Mutating a nanobody against a GNAT acetyltransferase

The target is an acetyltransferase (GNAT) domain-containing protein from Carnobacteriaceae.

Target sequence: MENILLYPVQERKDLPKILEIQKEAFKQFYLKYRDKETSPYKEILQDIERKFAMANSRYYLIQVNFINVGFIRIITNRNKSAARISPMAILPQFENRGYGKQAIYDIESRFPTIKEWNLDTIKQETKLINFYLDLGYKCLDKEVVIHKGMHISYFRKTIQ

Starting nanobody, numbered sequentially along the chain: QVQLVESGGGSVQAGGSLRLSCAASGVTSGIQTMGWFRQAPGKQREFVAAITVKYGSTYYADSVKGRFTITRDNAKNTMYLQMDSLKPEDTAVYYCNARSLVRPGTLKDYWGQGTQVTVSS

Computed backbone of the complex, before any changes:
């Protein structure tokens, strides 16, 4: 069984790796939904640099056998009691191997003081919906329409 | 409910070793992570180590990396913390923790009673 490792991104020189993964992982969704205003596929390096510079924002590379298979970004609130995953990406050629689920479990375990985890994903992508349900997230009633055929669903996991 | 029972605490000299155990019982099927926290007198409880049930991935506080090792026996629902190269600053009450999914979207933290670890010079 291959285990992932999460590597915190600490240097600006690693941000092009994040951008390349983001573009590759989100290309399929951009081509399917054509969301010109909101797609991570449309971001440029300057966008990643801005997010990296935020004090409450952390990027992690997801690695298997020294190969980058994805990344995960979290945004924490001021007292570090809640976080948002925004986004997580697994490269298409590494999907369906459990790496995404491992990454979610690993990031949640790394921040044991966080009692509320939040994220969103495309409602019409049933694999993504089921992925987060299987991890114990609950789908919230909130939904945002981007355009016809593309809705955003929101998910939450709390620790009581 | 989940019940957690720690054992293995005690007193040792600096540089020594101890092994803590934590056995989980009750409704254990939802447990996603188990871990150890510690609290020294006059300080807040702090994270020490955790292990995930499904994948066995481990996480350590910086202060214990390379000295402590967390493992889990799936068949016994028992977690262990091997503590090597102990220092006086490791002196604390050590608490076992289990984080369990109790319904969709909701996890609950369960805690043991704590076991004293004392490291003397």
């Amino acid at each position: 069984m291959e285990n992932i490792l999460l590597y915190p991104v600490q240097e600006r020189k690693d941000l092009p790796k994040i951008l390349e993964i983001q573009k590759e992982a989100f290309k399929q969704f951009y081509l399917k939904y054509r969301d010109k205003e909101t797609s991570p596929y449309k971001e440029i390096l300057q966008d990643i640099e801005r997010k990296f510079a935020m004090a409450n924002s952390r990027y992690y590379l997801i690695q298997v056998n020294f190969i980058n298979v994805g990344f995960i970004r979290i945004i924490t609130n001021r007292n570090k009691s809640a976080a948002r995953i925004s986004p997580m990406a697994i490269l298409p050629q590494f999907e369906n191997r459990g790496y995404g689920k491992q990454a979610i479990y690993d990031i949640e375990s790394r921040f044991p003081t966080i009692k509320e985890w939040n994220l969103d994903t495309i409602k019409q992508e049933t694999k993504l919906i089921n992925f987060y349900l299987d991890l114990g997230y609950k789908c919230l009633d909130k939904e945002v329409v981007i355009h016809k055929g593309m809705h955003i669903s929101y998910f939450r996991k709390t620790i009581q | 409910q989940v019940q957690l029972v720690e054992s293995g605490g005690g007193s040792v000299q600096a540089g020594g070793s101890l092994r803590l155990s934590c056995a989980a019982s009750g409704v254990t099927s939802g447990i996603q992570t188990m871990g150890w926290f510690r609290q020294a007198p006059g300080k807040q409880r702090e994270f020490v180590a955790a292990i995930t049930v499904k994948y066995g991935s481990t996480y350590y506080a910086d202060s214990v990396k390379g000295r402590f090792t967390i493992t889990r026996d799936n068949a016994k629902n028992t977690m262990y913390l091997q503590m090597d190269s102990l220092k006086p600053e490791d002196t604390a009450v050590y608490y076992c923790n289990a984080r369990s999914l109790v319904r969709p979207g909701t996890l609950k933290d369960y805690w043991g009673q704590g076991t004293q670890v004392t490291v003397s010079s």

Every structure and every effect on binding described here is a computed estimate, and none has been measured.

The first mutant, R99→L in CDR3, ranks far lower than the starting nanobody. The binder's R99 hydrogen-bonds to the backbone of target P112 and rests against target I159, though it also lies near the positive charge of target K115. Leucine removes that repulsion but cannot make the hydrogen bond, and the mutant has no reliable predicted placement on the target. The starting sequence remains the working design.

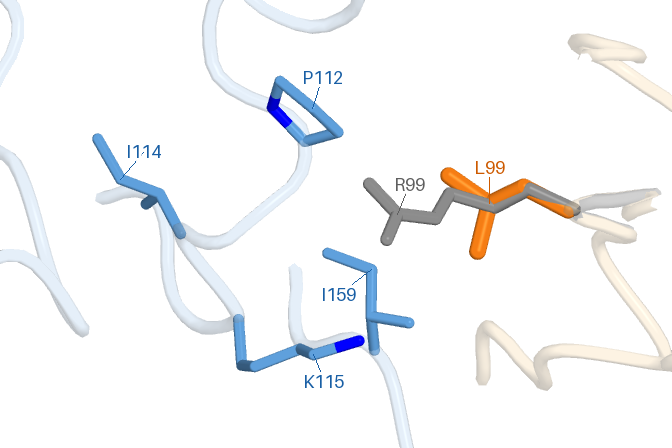
R99→L overlaid on the earlier pose, with the old side chain in gray, the new one in orange, and target P112, K115 and I159 in blue. Here and below, any dashes link polar atoms that lie close in one sampled model; the text goes by what most predictions agree on, which may be fewer bonds.

K108→N, also in CDR3, is predicted to bind more tightly. Both lysine and asparagine only graze target Q160, so the contacts do not explain the gain. N108 becomes part of the working design.

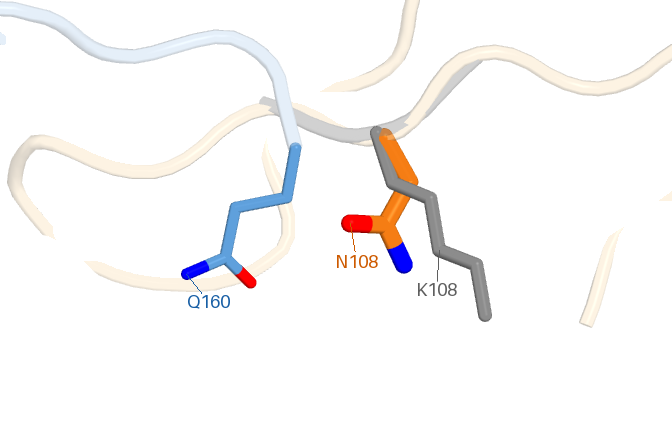
K108→N beside target Q160.

Combining Q32→K in CDR1 with D109→N in CDR3 is expected to reduce affinity sharply. The binder's Q32 lies against target Y105 and hydrogen-bonds to target K157, while its D109 forms a salt bridge with target K115 and touches target I159. No dependable complex emerges for the mutant. Placing a positive charge near one lysine and removing the negative partner of another could both be costly, but their effects cannot be separated here. Neither mutation is kept.

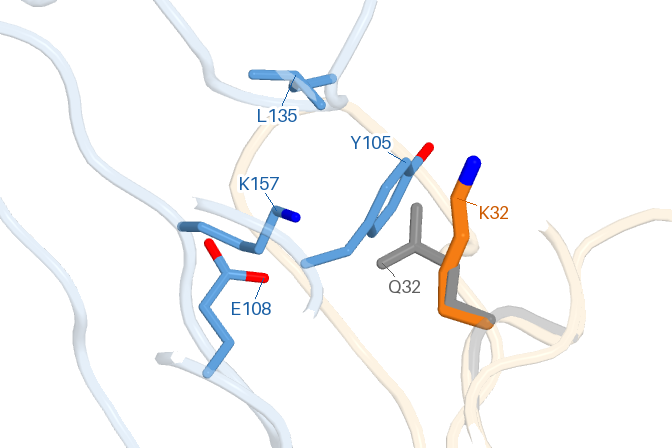
Q32→K overlaid on the earlier pose, near target Y105, E108, L135 and K157.

With Q32→L alone, the nanobody ranks lower than the working design. Leucine still meets target Y105, but its hydrocarbon side chain cannot hydrogen-bond to target K157. A hydrogen bond from binder S57 to target Q102 also disappears. Preserving the packing apparently does not make up for these polar contacts, so Q32 stays.

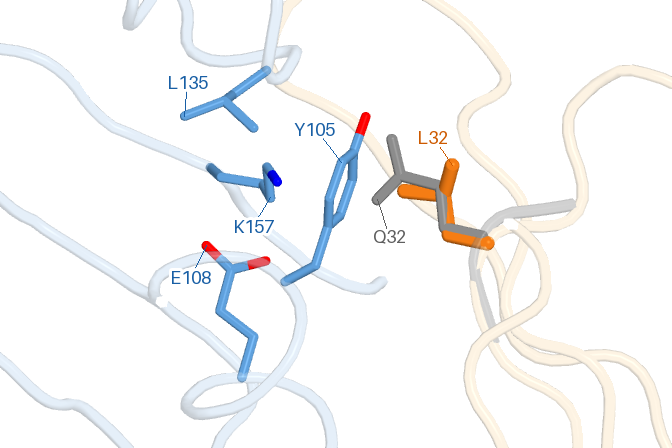
Q32→L among target Y105, E108, L135 and K157.

R99→F in CDR3 is predicted to destabilize the complex severely. An aromatic ring could in principle cover target I159, but it has no donor to replace arginine's hydrogen bond to the backbone of target P112. The mutant's binding geometry is too uncertain to read new contacts from, and arginine is retained.

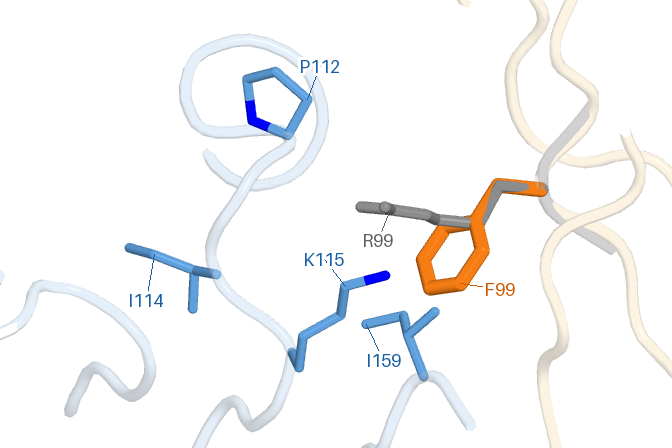
R99→F overlaid on the earlier pose, with target P112, K115 and I159.

The next mutant pairs Q32→F in CDR1 with Y59→Q in CDR2 and is predicted to bind much more weakly. In the working design, binder Y59 hydrogen-bonds to target D106 and lies along the target helix at D106, S109 and R110. Glutamine lacks that broad ring, and phenylalanine at binder position 32 cannot keep the hydrogen bond to target K157. Either loss may matter, but the mutant cannot be placed with confidence. Both mutations are discarded.

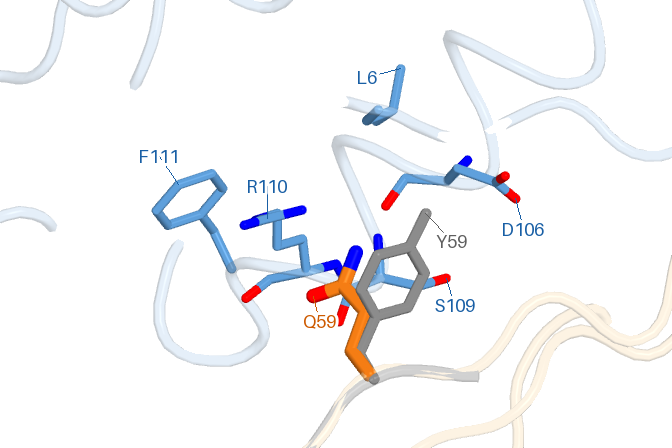
Y59→Q overlaid on the earlier pose, facing target D106, S109 and R110.

Together, T52→E in CDR2 and G105→V in CDR3 rank far lower. The binder's T52 lightly brushes target Y105, D106 and S109, and its G105 makes backbone hydrogen bonds with target G136 and T158. Glutamate may be repelled by target D106, while valine may disturb a backbone shape that glycine adopts easily. Without a trustworthy structure for the mutant, both ideas remain conjecture. The working design is unchanged.

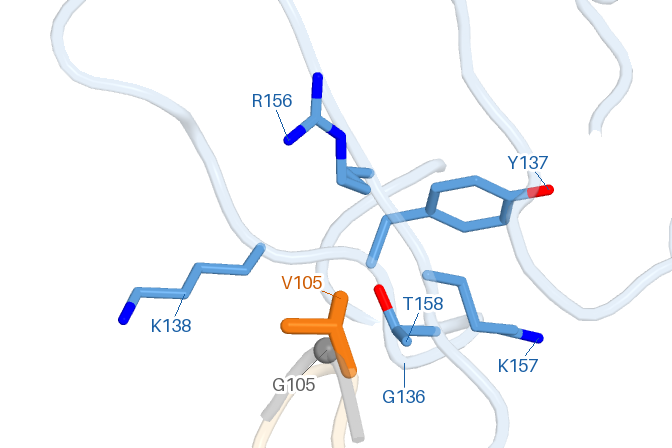
G105→V overlaid on the earlier pose, near target G136, Y137, K157 and T158.

T58→D in CDR2, made along with R103→K in CDR3, is expected to enhance affinity. Binder position 58 has no persistent target contact before or after, and position 103 gives up only a glancing touch on target Q160. Binder Y59 even loses its hydrogen bond to target D106 and its packing against target D106 and S109. These contacts do not account for the improvement, and neither mutation can be credited alone. Both are carried forward.

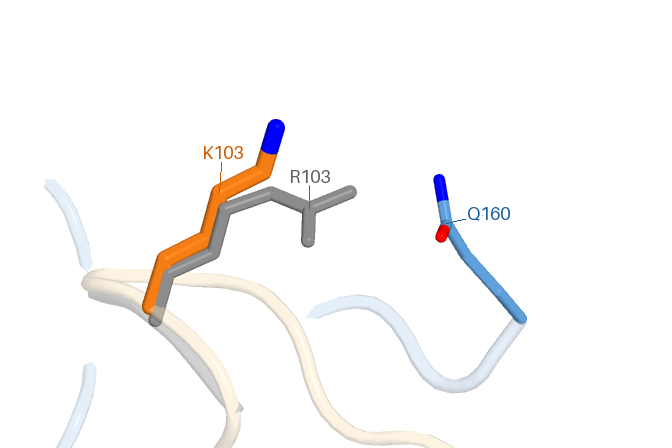
R103→K with target Q160.

T52→I in CDR2 is predicted to stabilize the complex greatly. In the working design, threonine sits against target Y105, whereas isoleucine reaches both Y105 and Q102, about a turn apart on the target helix. The larger, nonpolar side chain plausibly fits this surface better.

The interface also shifts around it. Binder T33 gains contact with target Y105, binder F47 moves from target P112 to S109, and binder Y55 gains a hydrogen bond to target K101. Meanwhile, binder Q32 loses hydrogen bonds to target K157 and the backbone of target L135. The benefit may therefore come partly from a reseating of the whole nanobody. I52 joins the working design.

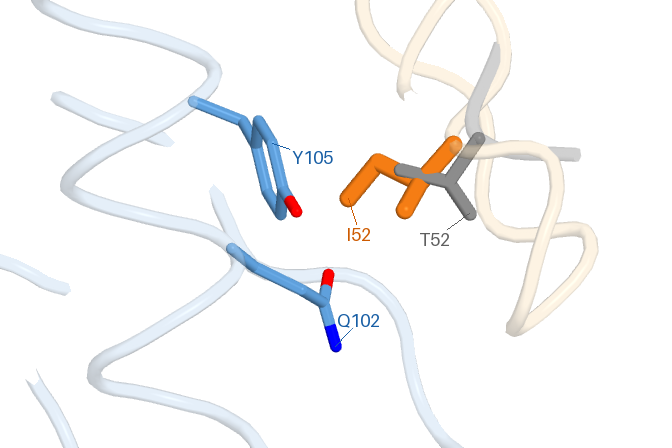
T52→I against target Q102 and Y105, with the old binder overlaid on the new pose.

A mutant carrying Y59→R in CDR2 and R99→S in CDR3 ranks far lower. In the working design as it now sits, binder Y59 lies across target Y105, D106 and S109, hydrogen-bonding to the backbone of the first and to the serine. Binder R99 rests on target I159. The mutant alters both patches at once and yields no reliable arrangement, so it does not show which is responsible. It is set aside.

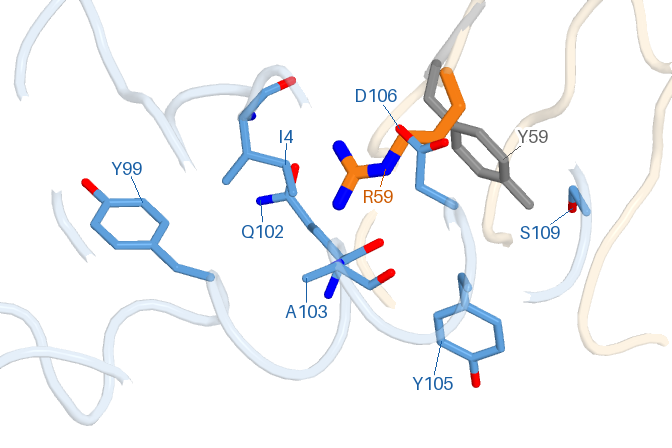
Y59→R overlaid on the earlier pose, near target Q102, Y105, D106 and S109.

Y59→R by itself is predicted to bind far more weakly. Arginine forms a salt bridge with target D106 and keeps a hydrogen bond to target S109, but loses tyrosine's packing on that serine and its bond to the backbone of target Y105. Elsewhere, binder Y55 loses its hydrogen bond to target K101, binder D62 its salt bridge with target R110, and binder K65 its contact with target L5. The binder's K54 and R99 also end up near like charges, target K101 and K115 respectively. The new salt bridge seems a poor trade for this wider disruption, and Y59 stays.

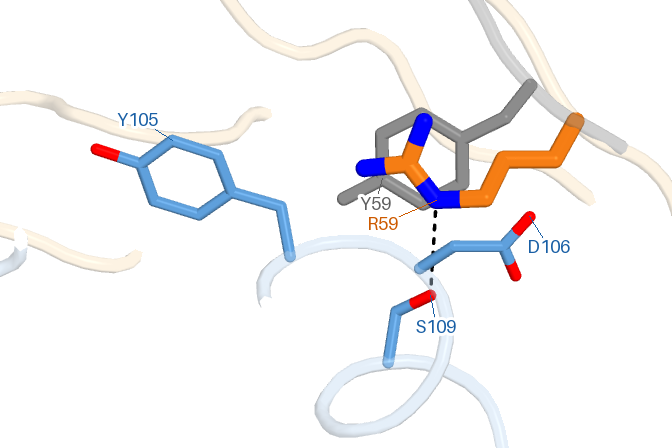
Y59→R against target Y105, D106 and S109.

On its own, R99→S is expected to reduce affinity greatly. Arginine's only steady contact at this stage is with target I159, and the serine mutant has no well-defined position on the target. Since leucine, phenylalanine and serine all fare badly, arginine's particular combination of reach and charge may matter, although the contacts do not fully explain the sensitivity. R99 is retained.

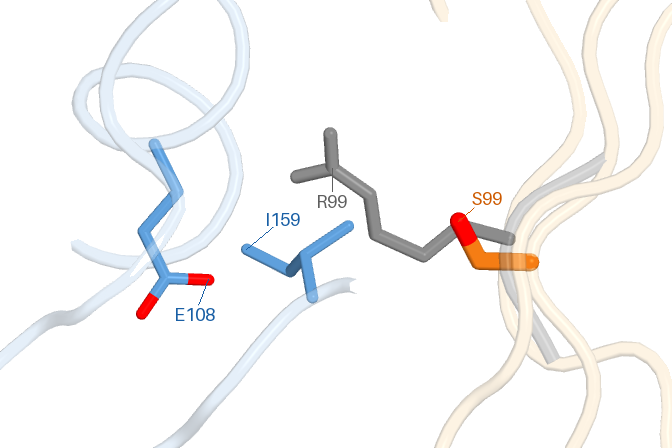
R99→S overlaid on the earlier pose, with target E108 and I159.

Introducing I52→H in CDR2 and R99→W in CDR3 is predicted to destabilize the complex strongly. Histidine puts a polar ring where isoleucine meets target Q102 and Y105, and tryptophan puts a bulky one where arginine meets target I159. The resulting structure is too uncertain to interpret. Losing R99 could be enough to explain the result, so little can be concluded about histidine. Neither is adopted.

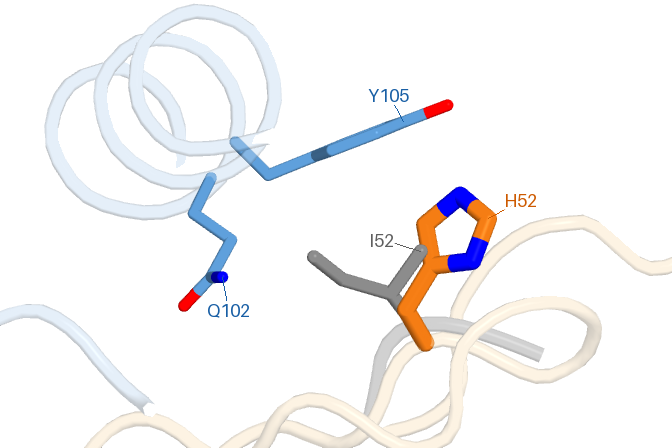
I52→H overlaid on the earlier pose, beside target Q102 and Y105.

T106→L in CDR3 ranks about level with the working design. Leucine keeps threonine's contact with target Q160 and adds one with target T158, while binder N108 gains a hydrogen bond to target Q160. The added contacts bring no clear predicted benefit, and T106 is left in place.

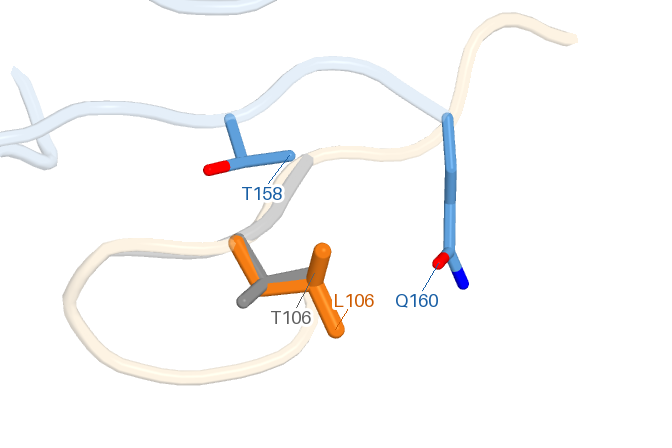
T106→L alongside target T158 and Q160.

With L101→R in CDR3, the nanobody is predicted to bind much more weakly. Leucine only skims target G136, and arginine makes similarly faint contact with target L133, D134 and G136, so the contacts say little about the large drop. Perhaps leucine supports the shape of CDR3, or a charge is hard to accommodate here. The working design keeps L101.

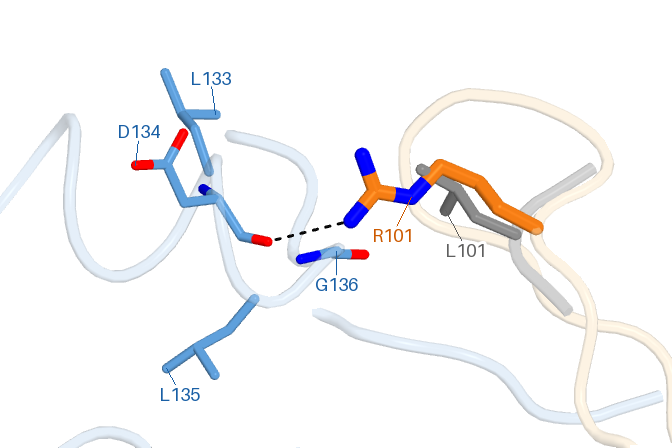
L101→R near target L133, D134, L135 and G136.

S57→L in CDR2 is expected to leave affinity essentially unchanged. Both side chains touch target Q102, and leucine also reaches target M1. At the same time, binder K54 comes near the like charge of target K101, which might offset the extra packing. The mutation is not carried forward.

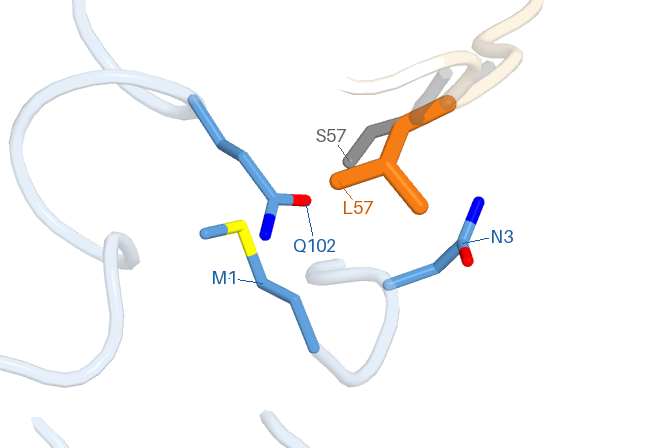
S57→L with target M1, N3 and Q102.

The CDR2 pair Y55→F and Y59→R ranks far lower. Phenylalanine keeps tyrosine's contacts with target M1 and K101 and adds target Q102 and Y105, but without a hydroxyl it loses the hydrogen bond to the lysine. Arginine again pairs with target D106, while Y59's contacts with target Y105 and S109 vanish. Binder F47 and S57 lose their packing, the backbone of binder D58 loses a hydrogen bond to target N3, and binder K54 and R99 approach like charges. Because Y59→R is already very costly alone, the effect of Y55→F remains unknown. Both tyrosines stay.

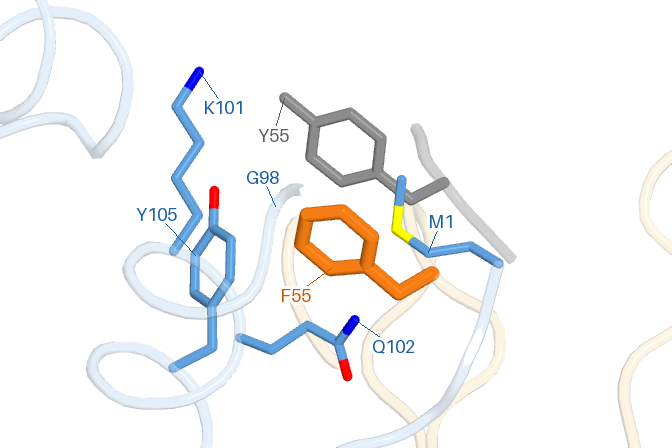
Y55→F among target M1, K101, Q102 and Y105.

I52→Y in CDR2 with T106→N in CDR3 is predicted to destabilize the complex greatly. Tyrosine touches and hydrogen-bonds to target Y105 but gives up isoleucine's contact with target Q102. Asparagine loses threonine's hold on target Q160 and only grazes target G136 and T158. In addition, binder Q32 leaves target Y105, and binder Y59 loses its hydrogen bonds to the helix. The larger ring may displace its neighbors, though the asparagine could also contribute. Neither mutation is kept.

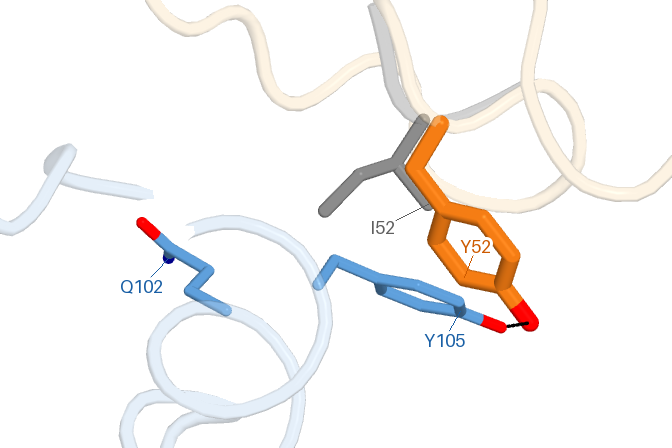
I52→Y against target Q102 and Y105.

The best design overall carries T52→I, T58→D, R103→K and K108→N. It ranks far higher than the starting nanobody, and its interface is predicted with confidence.

Final sequence: QVQLVESGGGSVQAGGSLRLSCAASGVTSGIQTMGWFRQAPGKQREFVAAIIVKYGSDYYADSVKGRFTITRDNAKNTMYLQMDSLKPEDTAVYYCNARSLVKPGTLNDYWGQGTQVTVSS

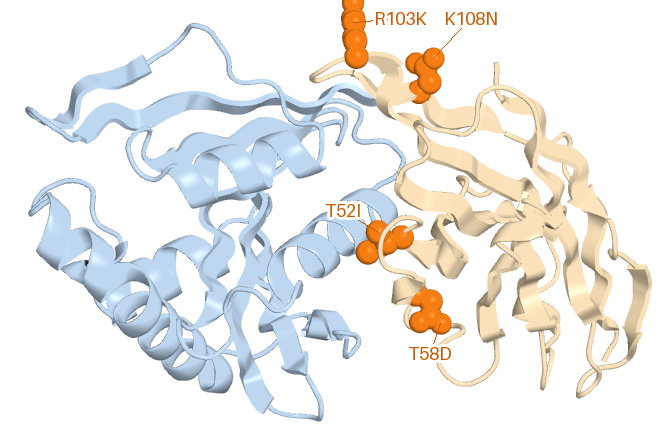
The whole final complex, with the target in pale blue, the binder in pale orange, and the side chains changed by T52→I, T58→D, R103→K and K108→N as orange spheres.

The predictions favor a binder that covers the target helix from K101 to R110, especially around target Y105. Binder position 52 does best with the branched, nonpolar isoleucine among the residues tried, and position 59 with a tyrosine that both packs and hydrogen-bonds. Binder Q32 and T33 also meet target Y105, and binder Y55 hydrogen-bonds to target K101. In the final model, binder D58 bonds to target N3. The framework contributes too, with F37 on target P112, F47 on target S109, and D62 in a salt bridge with target R110.

The predictions also favor a CDR3 that pairs with the target's terminal strand. Binder G105, L107 and D109 make backbone hydrogen bonds with target T158 and Q160 and nearby G136, and the acidic side chain of binder D109 meets target K115. Keeping glycine at 105 and aspartate at 109 looks prudent, although each is changed only alongside another mutation. Single mutants give firmer support for arginine at binder position 99 and leucine at 101, despite their sparse contacts.

The changes to avoid, by these predictions, are replacing binder R99, putting arginine at binder position 59 or 101, and trading binder Q32 for leucine where it hydrogen-bonds to the target. Leucine is tolerated at binder positions 57 and 106 but offers no clear gain. Overall, the predictions favor a close fit along the helix, with CDR3 pairing preserved, over a new salt bridge or hydrogen bond that costs the contacts around it.